User: A methionine on a strand of the toxin CcdB, from Burkholderiales, lies under this nanobody's CDR3 loop. What surrounds it?

Target: MARFDIFANPFAAERVHTPFVLDVQNDHLGPLATRIVIPLRAPGSYGRQATGLNPLLDVNGMAVVLDTAALAPVPASLLKQPVCRADTRRDDVLDALDTLFGSY

Starting nanobody: QVQLQESGGGLVQAGGSLRLSCAASGTDISSDIMGWYRQAPGKQREWVAGITSSGGTYYADFVKGRFTISRDNAKNTVFLQMNSLKPEDTAVYYCNRIRRYPDDPPLPWGKGTQVTVSS

The two are predicted to dock like this:
């Protein structure tokens, strides 16, 4: 697992509305028991998107909303076999985190 | 019969421009999120750009600032304006519906349109 890995949501009951999670944790922090992830929401289940905070991403032909303010830790042991990566969207993901935390 | 027809490709010199079209028949795409994908020889098909039903756009980093996706719902058509083309943009370009829910099927893929950028 690495930063910008995308995983299927480990909690199967949530997958209709939150099919994926995005690993946003810095790889240079050393081993931790958890990874900080951002939920990736089905667009029809998501309310109003704020510019910069909630960009759309593509995950294997599906549109998802980056629900940046809902970031949360997940046990690292639940994050197995990423389905793809968000490397081609890293600028927009980092801009969303900057928007959330007020970075300049 | 649902059909997607891509057109507008061709051979162009590096730095040149092309405008791709994707016309849908047998279905109304005006409520769909539509996207462009590309596939170079020996590589997997990769997402390039998307446009929502309301006209919001989003792009892969590698095309930032060079390509513009647009739509004309009255013509049931999506476009990709490609500027400042590079040899690495050489690929077959496809359009399709981008799923909004995990269980939504994609539309049948078209034949695509070849874009070849010479150095």
């Amino acid at each position: 697992m690495a930063r910008f890995d995308i995983f299927a949501n480990p909690f199967a009951a949530e997958r209709v509305h939150t099919p994926f999670v995005l690993d946003v944790q810095n790889d240079h922090l050393g081993p931790l028991a958890t990874r900080i992830v951002i939920p990736l929401r089905a667009p029809g289940s998501y309310g109003r998107q704020a510019t910069g905070l909630n960009p759309l991403l593509d995950v294997n032909g599906m549109a998802v909303v980056l629900d940046t303010a809902a970031l949360a830790p997940v046990p690292a042991s639940l994050l197995k076999q990423p389905v793809c990566r968000a490397d081609t969207r890293r600028d927009d993901v980092l801009d969303a985190l900057d928007t959330l935390f007020g970075s300049y | 019969q649902v059909q997607l027809q891509e057109s507008g490709g061709g051979l162009v010199q590096a730095g040149g421009s092309l405008r791709l079209s994707c016309a849908a028949s047998g279905t109304d795409i005006s409520s769909d999120i539509m996207g462009w994908y590309r596939q170079a020889p020996g590589k997997q098909r990769e997402w390039v750009a998307g446009i929502t039903s309301s006209g919001g756009t989003y792009y892969a980093d590698f095309v930032k600032g060079r390509f513009t996706i647009s739509r004309d719902n009255a013509k049931n058509t999506v476009f990709l304006q490609m500027n400042s083309l590079k040899p690495e943009d050489t690929a077959v370009y496809y359009c399709n519906r981008i799923r909004r829910y995990p269980d939504d099927p994609p539309l049948p893929w078209g034949k695509g349109t070849q874009v070849t950028v010479s150095s």

Reply: That is target Met62, numbering each chain sequentially. The binder's Ile98, Arg99 and Pro102 gather around it, while its Tyr58 meets target Leu56 and its framework reaches target Thr88 and Arg89. All structures here are computed, and every verdict on binding is a prediction from a modeled interface, not a measurement.

User: What if the binder swaps isoleucine 98 to lysine and tyrosine 101 to phenylalanine?

Reply: This mutant is far inferior to the start by the score, with no reliable pose. Ile98 originally rests on target Met62 and Ala63, and Tyr101 on target Ala42 and Gly44. A charge may suit that nonpolar surface poorly, though neither swap is isolated.

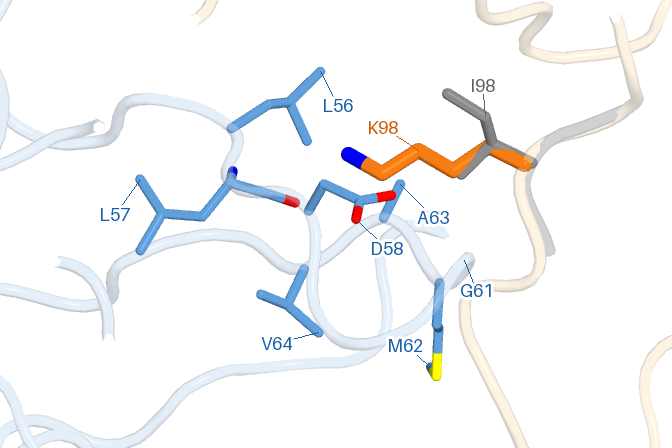
Isoleucine 98 to lysine, old side chain gray and new orange, with target residues including Met62 and Ala63 in blue. Only one of the repeated predictions is pictured each time, with dashes for its possible hydrogen bonds; the description keeps to bonds found in a majority of the models.

User: And isoleucine 98 to leucine with aspartate 104 to glutamate?

Reply: The pair is predicted to stabilize the complex and becomes the running best. Leu98, branching farther from the backbone, keeps target Met62 and Ala63 and adds Asp58. Binder position 104 makes no lasting contact either way, and Tyr101 leaves target Ala42 and Gly44. Neither swap can claim sole credit.

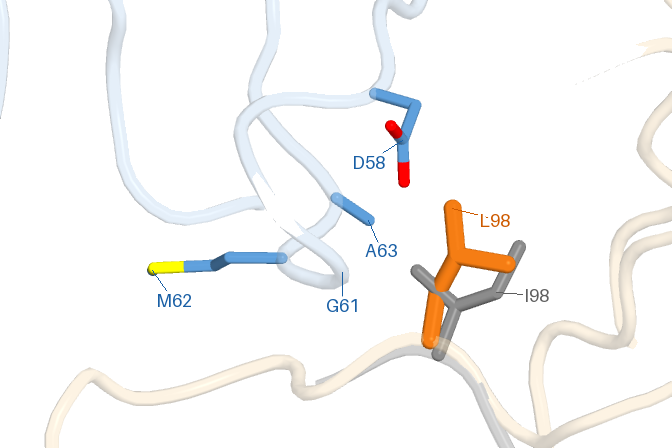
Isoleucine 98 to leucine beside target Asp58, Met62 and Ala63.

User: From there, tyrosine 58 to phenylalanine and arginine 99 to asparagine?

Reply: The calculation strongly disfavors them and cannot place the binder confidently. In the running best, Tyr58 lies against target Leu56, while Arg99 pairs backbones with target Gly61 and Ala63 and hydrogen-bonds to the Asn60 backbone. Asparagine may be too short for that last bond.

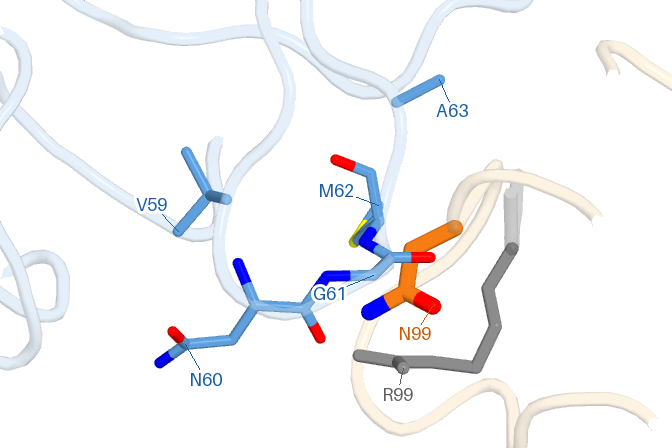
Arginine 99 to asparagine near target Asn60, Gly61 and Ala63.

User: What about tyrosine 58 to arginine with arginine 97 to glutamine?

Reply: They are expected to reduce affinity sharply. No dependable pose emerges. Binder Arg97 only grazes target Gly61, so placing a charge against target Leu56 is a plausible cause, although Arg97 could also support CDR3.

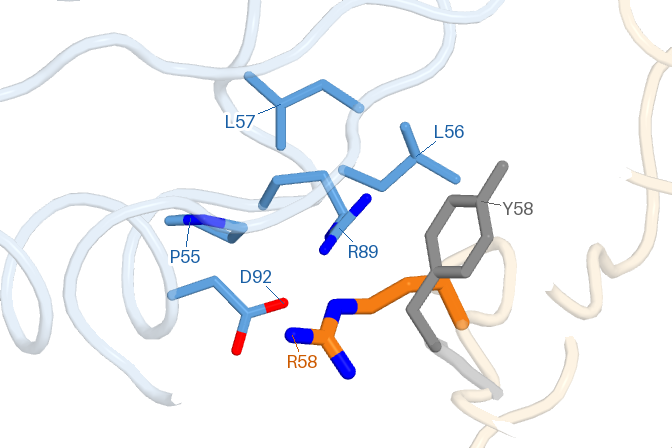
Tyrosine 58 to arginine with target Pro55, Leu56 and Arg89.

User: Leucine 98 to phenylalanine and proline 102 to phenylalanine?

Reply: This mutant is predicted to be severely deleterious, its placement uncertain. Both original side chains press on target Met62, where two aromatic rings may be too bulky.

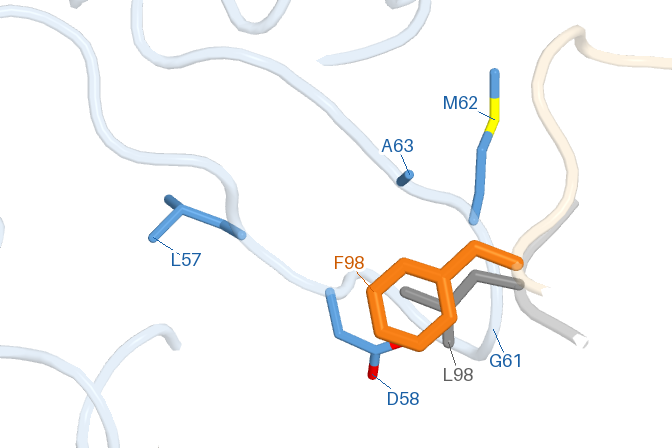
Leucine 98 to phenylalanine beside target Asp58, Met62 and Ala63.

User: How do arginine 97 to histidine and tyrosine 101 to asparagine fare?

Reply: By the score they are far inferior, and no pose is trustworthy. The original residues merely brush target Gly61 and Met62, respectively, so the contacts do not explain the loss.

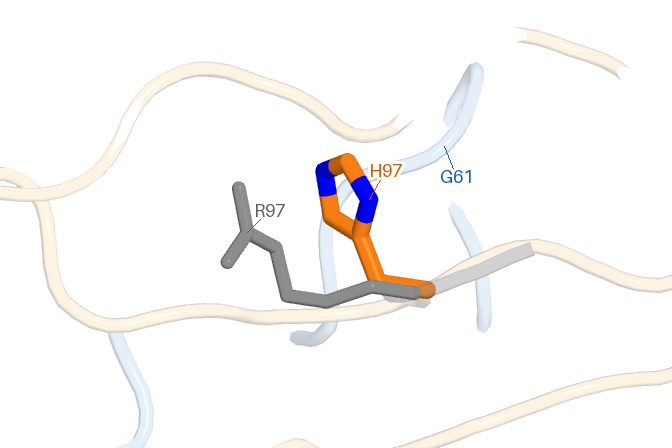
Arginine 97 to histidine near target Gly61.

User: Tyrosine 101 to glutamine with proline 102 to tyrosine?

Reply: Marked destabilization is predicted, without a settled pose. Binder Pro102 sits on target Met62, which Tyr101 hardly reaches. Proline restricts the backbone, so replacing it may cost both packing and loop shape.

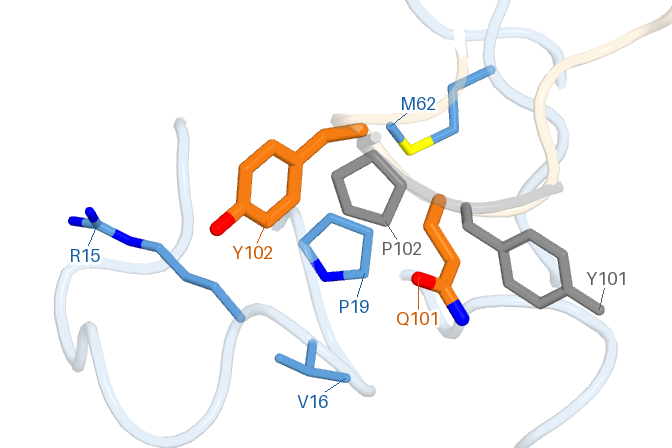
Proline 102 to tyrosine and tyrosine 101 to glutamine, with target Pro19 and Met62.

User: Arginine 100 to asparagine and proline 102 to glycine?

Reply: These swaps are heavily disfavored by the calculation. Arg100 had leaned on target Pro43, and Pro102 on target Met62. The new contacts are unresolved, but smaller residues offer less packing surface, and glycine may loosen the loop.

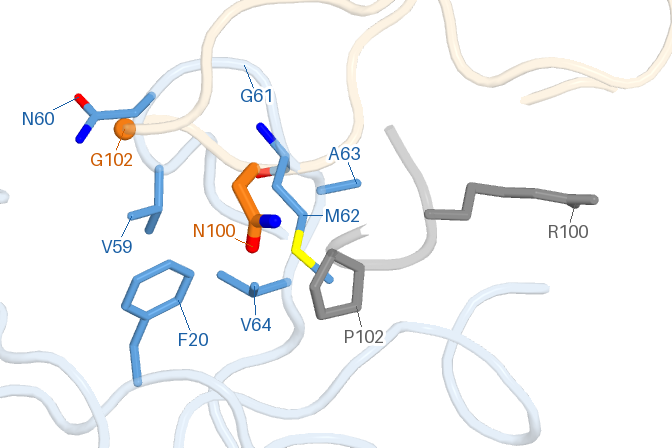
Arginine 100 to asparagine and proline 102 to glycine, with target Gly61, Met62 and Ala63.

User: What of tyrosine 58 to leucine with leucine 98 to isoleucine?

Reply: Affinity is expected to fall steeply, and the pose becomes doubtful. Ile98 already fits against target Met62 and Ala63 in the starting design, so suspicion falls on losing the aromatic ring over target Leu56.

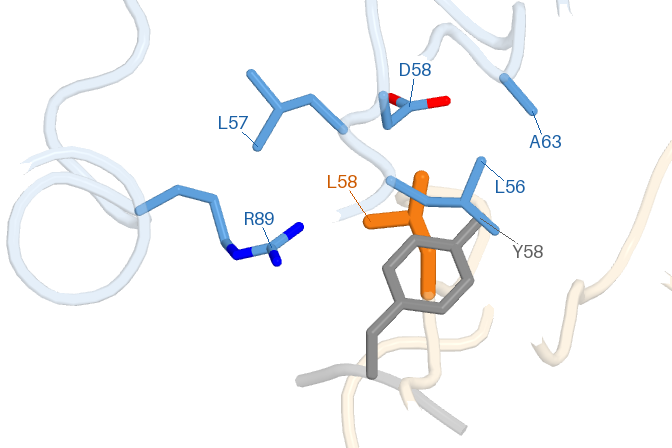
Tyrosine 58 to leucine beside target Leu56 and Leu57.

User: Arginine 100 to isoleucine and proline 102 to serine?

Reply: The mutant is far inferior to the running best by the score. The binder shifts: Ile100 keeps target Pro43 and gains Tyr46, but Ser102 loses target Met62, and binder Lys64 loses its salt bridge to target Asp92. The added packing apparently cannot compensate.

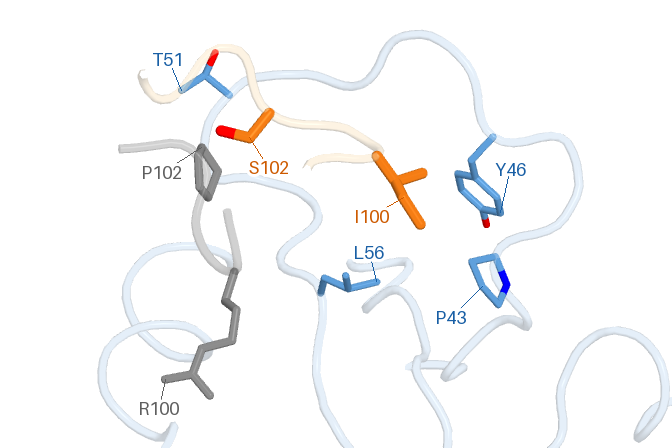
Arginine 100 to isoleucine and proline 102 to serine, with target Pro43 and Tyr46.

User: Isoleucine 33 to asparagine with tyrosine 101 to methionine?

Reply: The prediction is strongly deleterious, with no credible pose. Ile33 in CDR1 covers target Leu56, whereas Tyr101 only skims target Met62. A polar amide is probably a poor partner for that leucine.

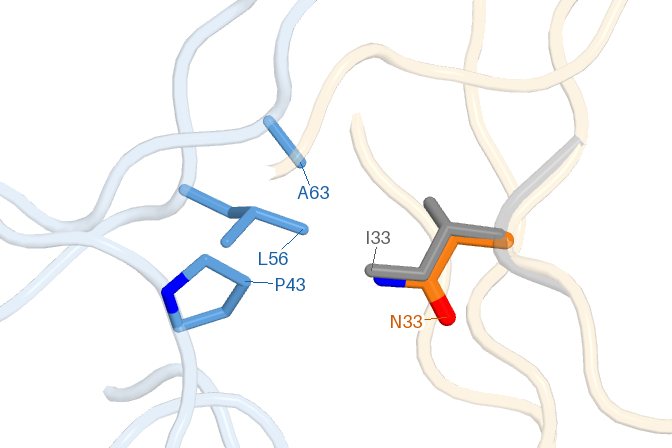
Isoleucine 33 to asparagine among target Pro43, Leu56 and Ala63.

User: And arginine 99 to valine with tyrosine 101 to phenylalanine?

Reply: Together they are predicted to destabilize the complex greatly, leaving its geometry uncertain. Valine's side chain cannot replace arginine's hydrogen bond to target Asn60, which may matter more than the hydroxyl lost from binder Tyr101.

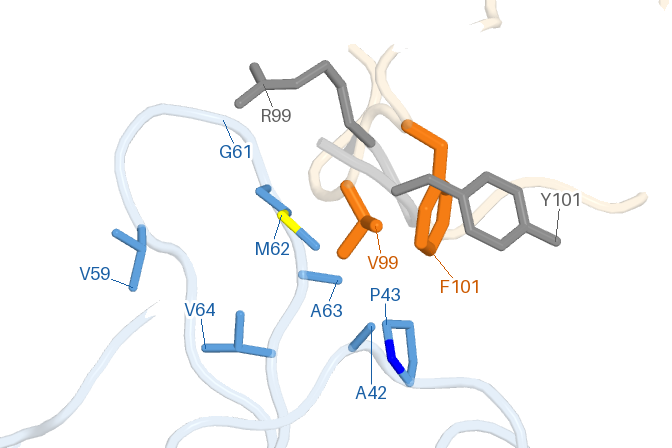
Arginine 99 to valine and tyrosine 101 to phenylalanine, with target Pro43, Gly61 and Met62.

User: Tyrosine 58 to arginine and arginine 99 to proline?

Reply: The calculation disfavors this mutant by a wide margin and finds no firm pose. Proline lacks a backbone amide hydrogen, so it probably disrupts pairing with target Gly61 and Ala63. The ring against target Leu56 is gone too.

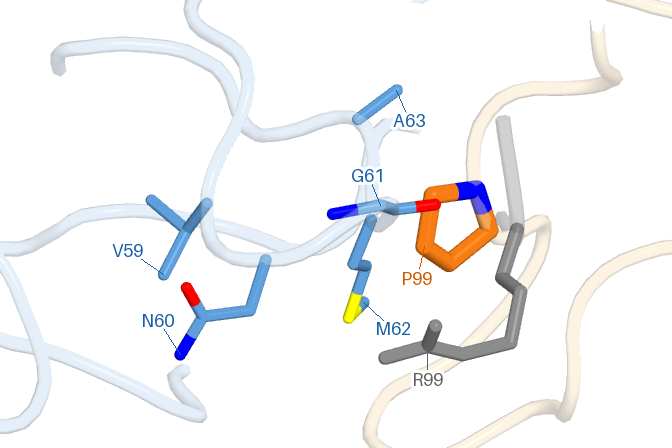
Arginine 99 to proline beside target Gly61, Met62 and Ala63.

User: Leucine 98 to isoleucine with arginine 100 to glutamate?

Reply: This one is inferior by the score. Ile98 retains target Met62 and Ala63 but not Asp58, and Glu100 still meets target Pro43. Binder Arg99 gains packing on target Gly61, while binder Tyr37 loses its hydrogen bond to target Asp58, possibly part of the cost.

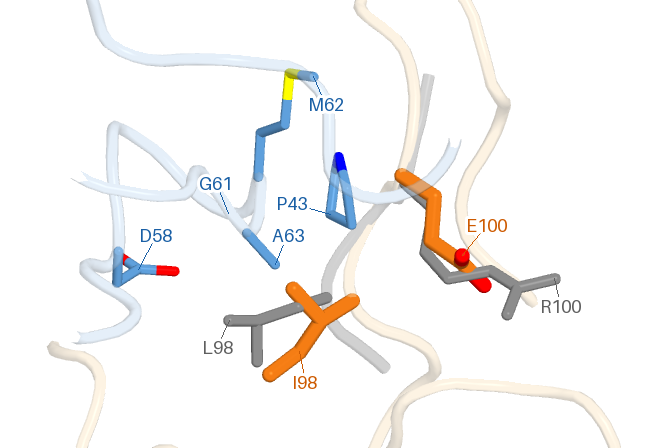
Leucine 98 to isoleucine and arginine 100 to glutamate, with target Pro43, Asp58 and Met62.

User: Serine 54 to phenylalanine and arginine 99 to threonine?

Reply: A large reduction in affinity is expected, with no convincing pose. Ser54 had hydrogen-bonded to the target backbone at Arg48, as Arg99 had at Asn60. Phenylalanine's side chain cannot make the first bond, and threonine may not reach the second.

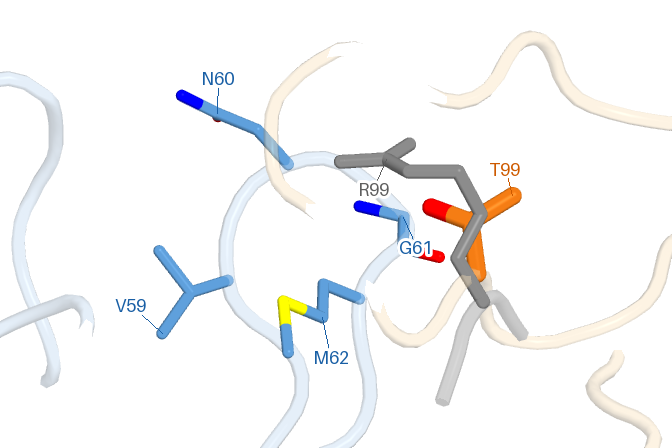
Arginine 99 to threonine near target Asn60, Gly61 and Met62.

User: Tyrosine 59 to leucine with leucine 98 to proline?

Reply: The calculation favors this mutant, making it the running best. Tyr59's backbone hydrogen bond with target Arg89 gives way to faint contact between Leu59 and target Arg89 and Asp92. Pro98 keeps target Met62 and Ala63 but drops Asp58. These contacts do not explain the gain; proline might preshape CDR3, but its effect is not isolated.

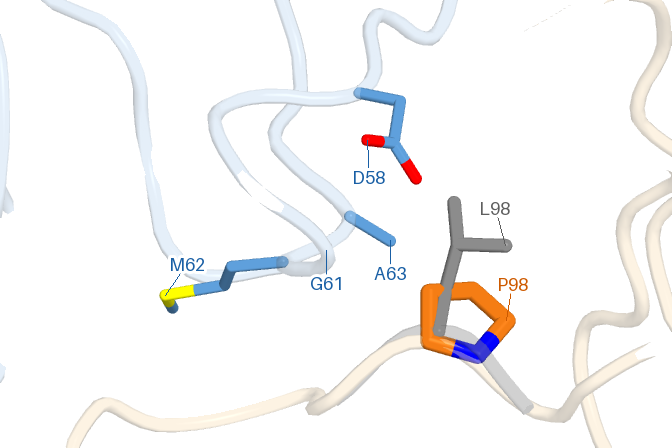
Leucine 98 to proline beside target Asp58, Met62 and Ala63.

User: Which design comes out best overall?

Reply: That last mutant, which has a confidently predicted interface and is far superior to the start by the score. It carries tyrosine 59 to leucine, isoleucine 98 to proline and aspartate 104 to glutamate.

Final nanobody: QVQLQESGGGLVQAGGSLRLSCAASGTDISSDIMGWYRQAPGKQREWVAGITSSGGTYLADFVKGRFTISRDNAKNTVFLQMNSLKPEDTAVYYCNRPRRYPDEPPLPWGKGTQVTVSS

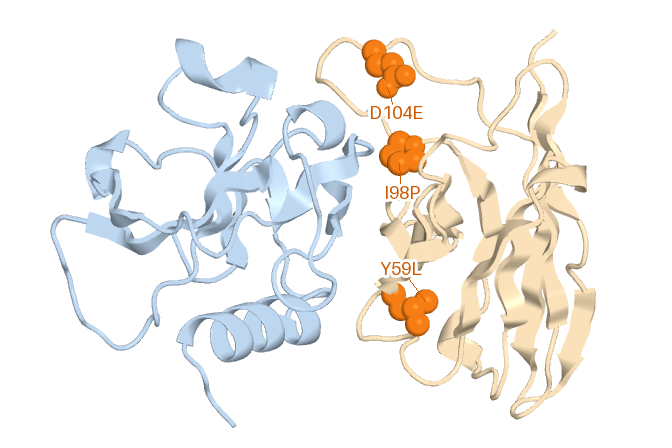
The final complex, target pale blue and binder pale orange, with side chains that differ from the start as orange spheres.

User: So what does this target want from a binder?

Reply: The predictions favor compact nonpolar residues around target Met62: proline or leucine at binder position 98, and proline at 102. Between them, they favor Arg99, bonding to the target backbone at Asn60, Gly61 and Ala63, and Arg100 against target Pro43. Target Leu56 is best served by the binder's hydrophobic Ile33 and aromatic Tyr58.

The framework also carries the modeled interface: aromatic Tyr37 and Trp47 meet target Asp58, Asp61 and Phe62 meet target Thr88, and positively charged Lys64 pairs with target Asp92.

Because the swaps come in pairs, individual preferences remain inferences. Still, the predictions argue against lysine or a bulky ring at binder position 98, a polar residue at 33, and replacing Tyr58, Arg99 or Pro102. Even the binder's lightly engaged Arg97 and Tyr101 merit caution, since every mutant changing either is strongly disfavored.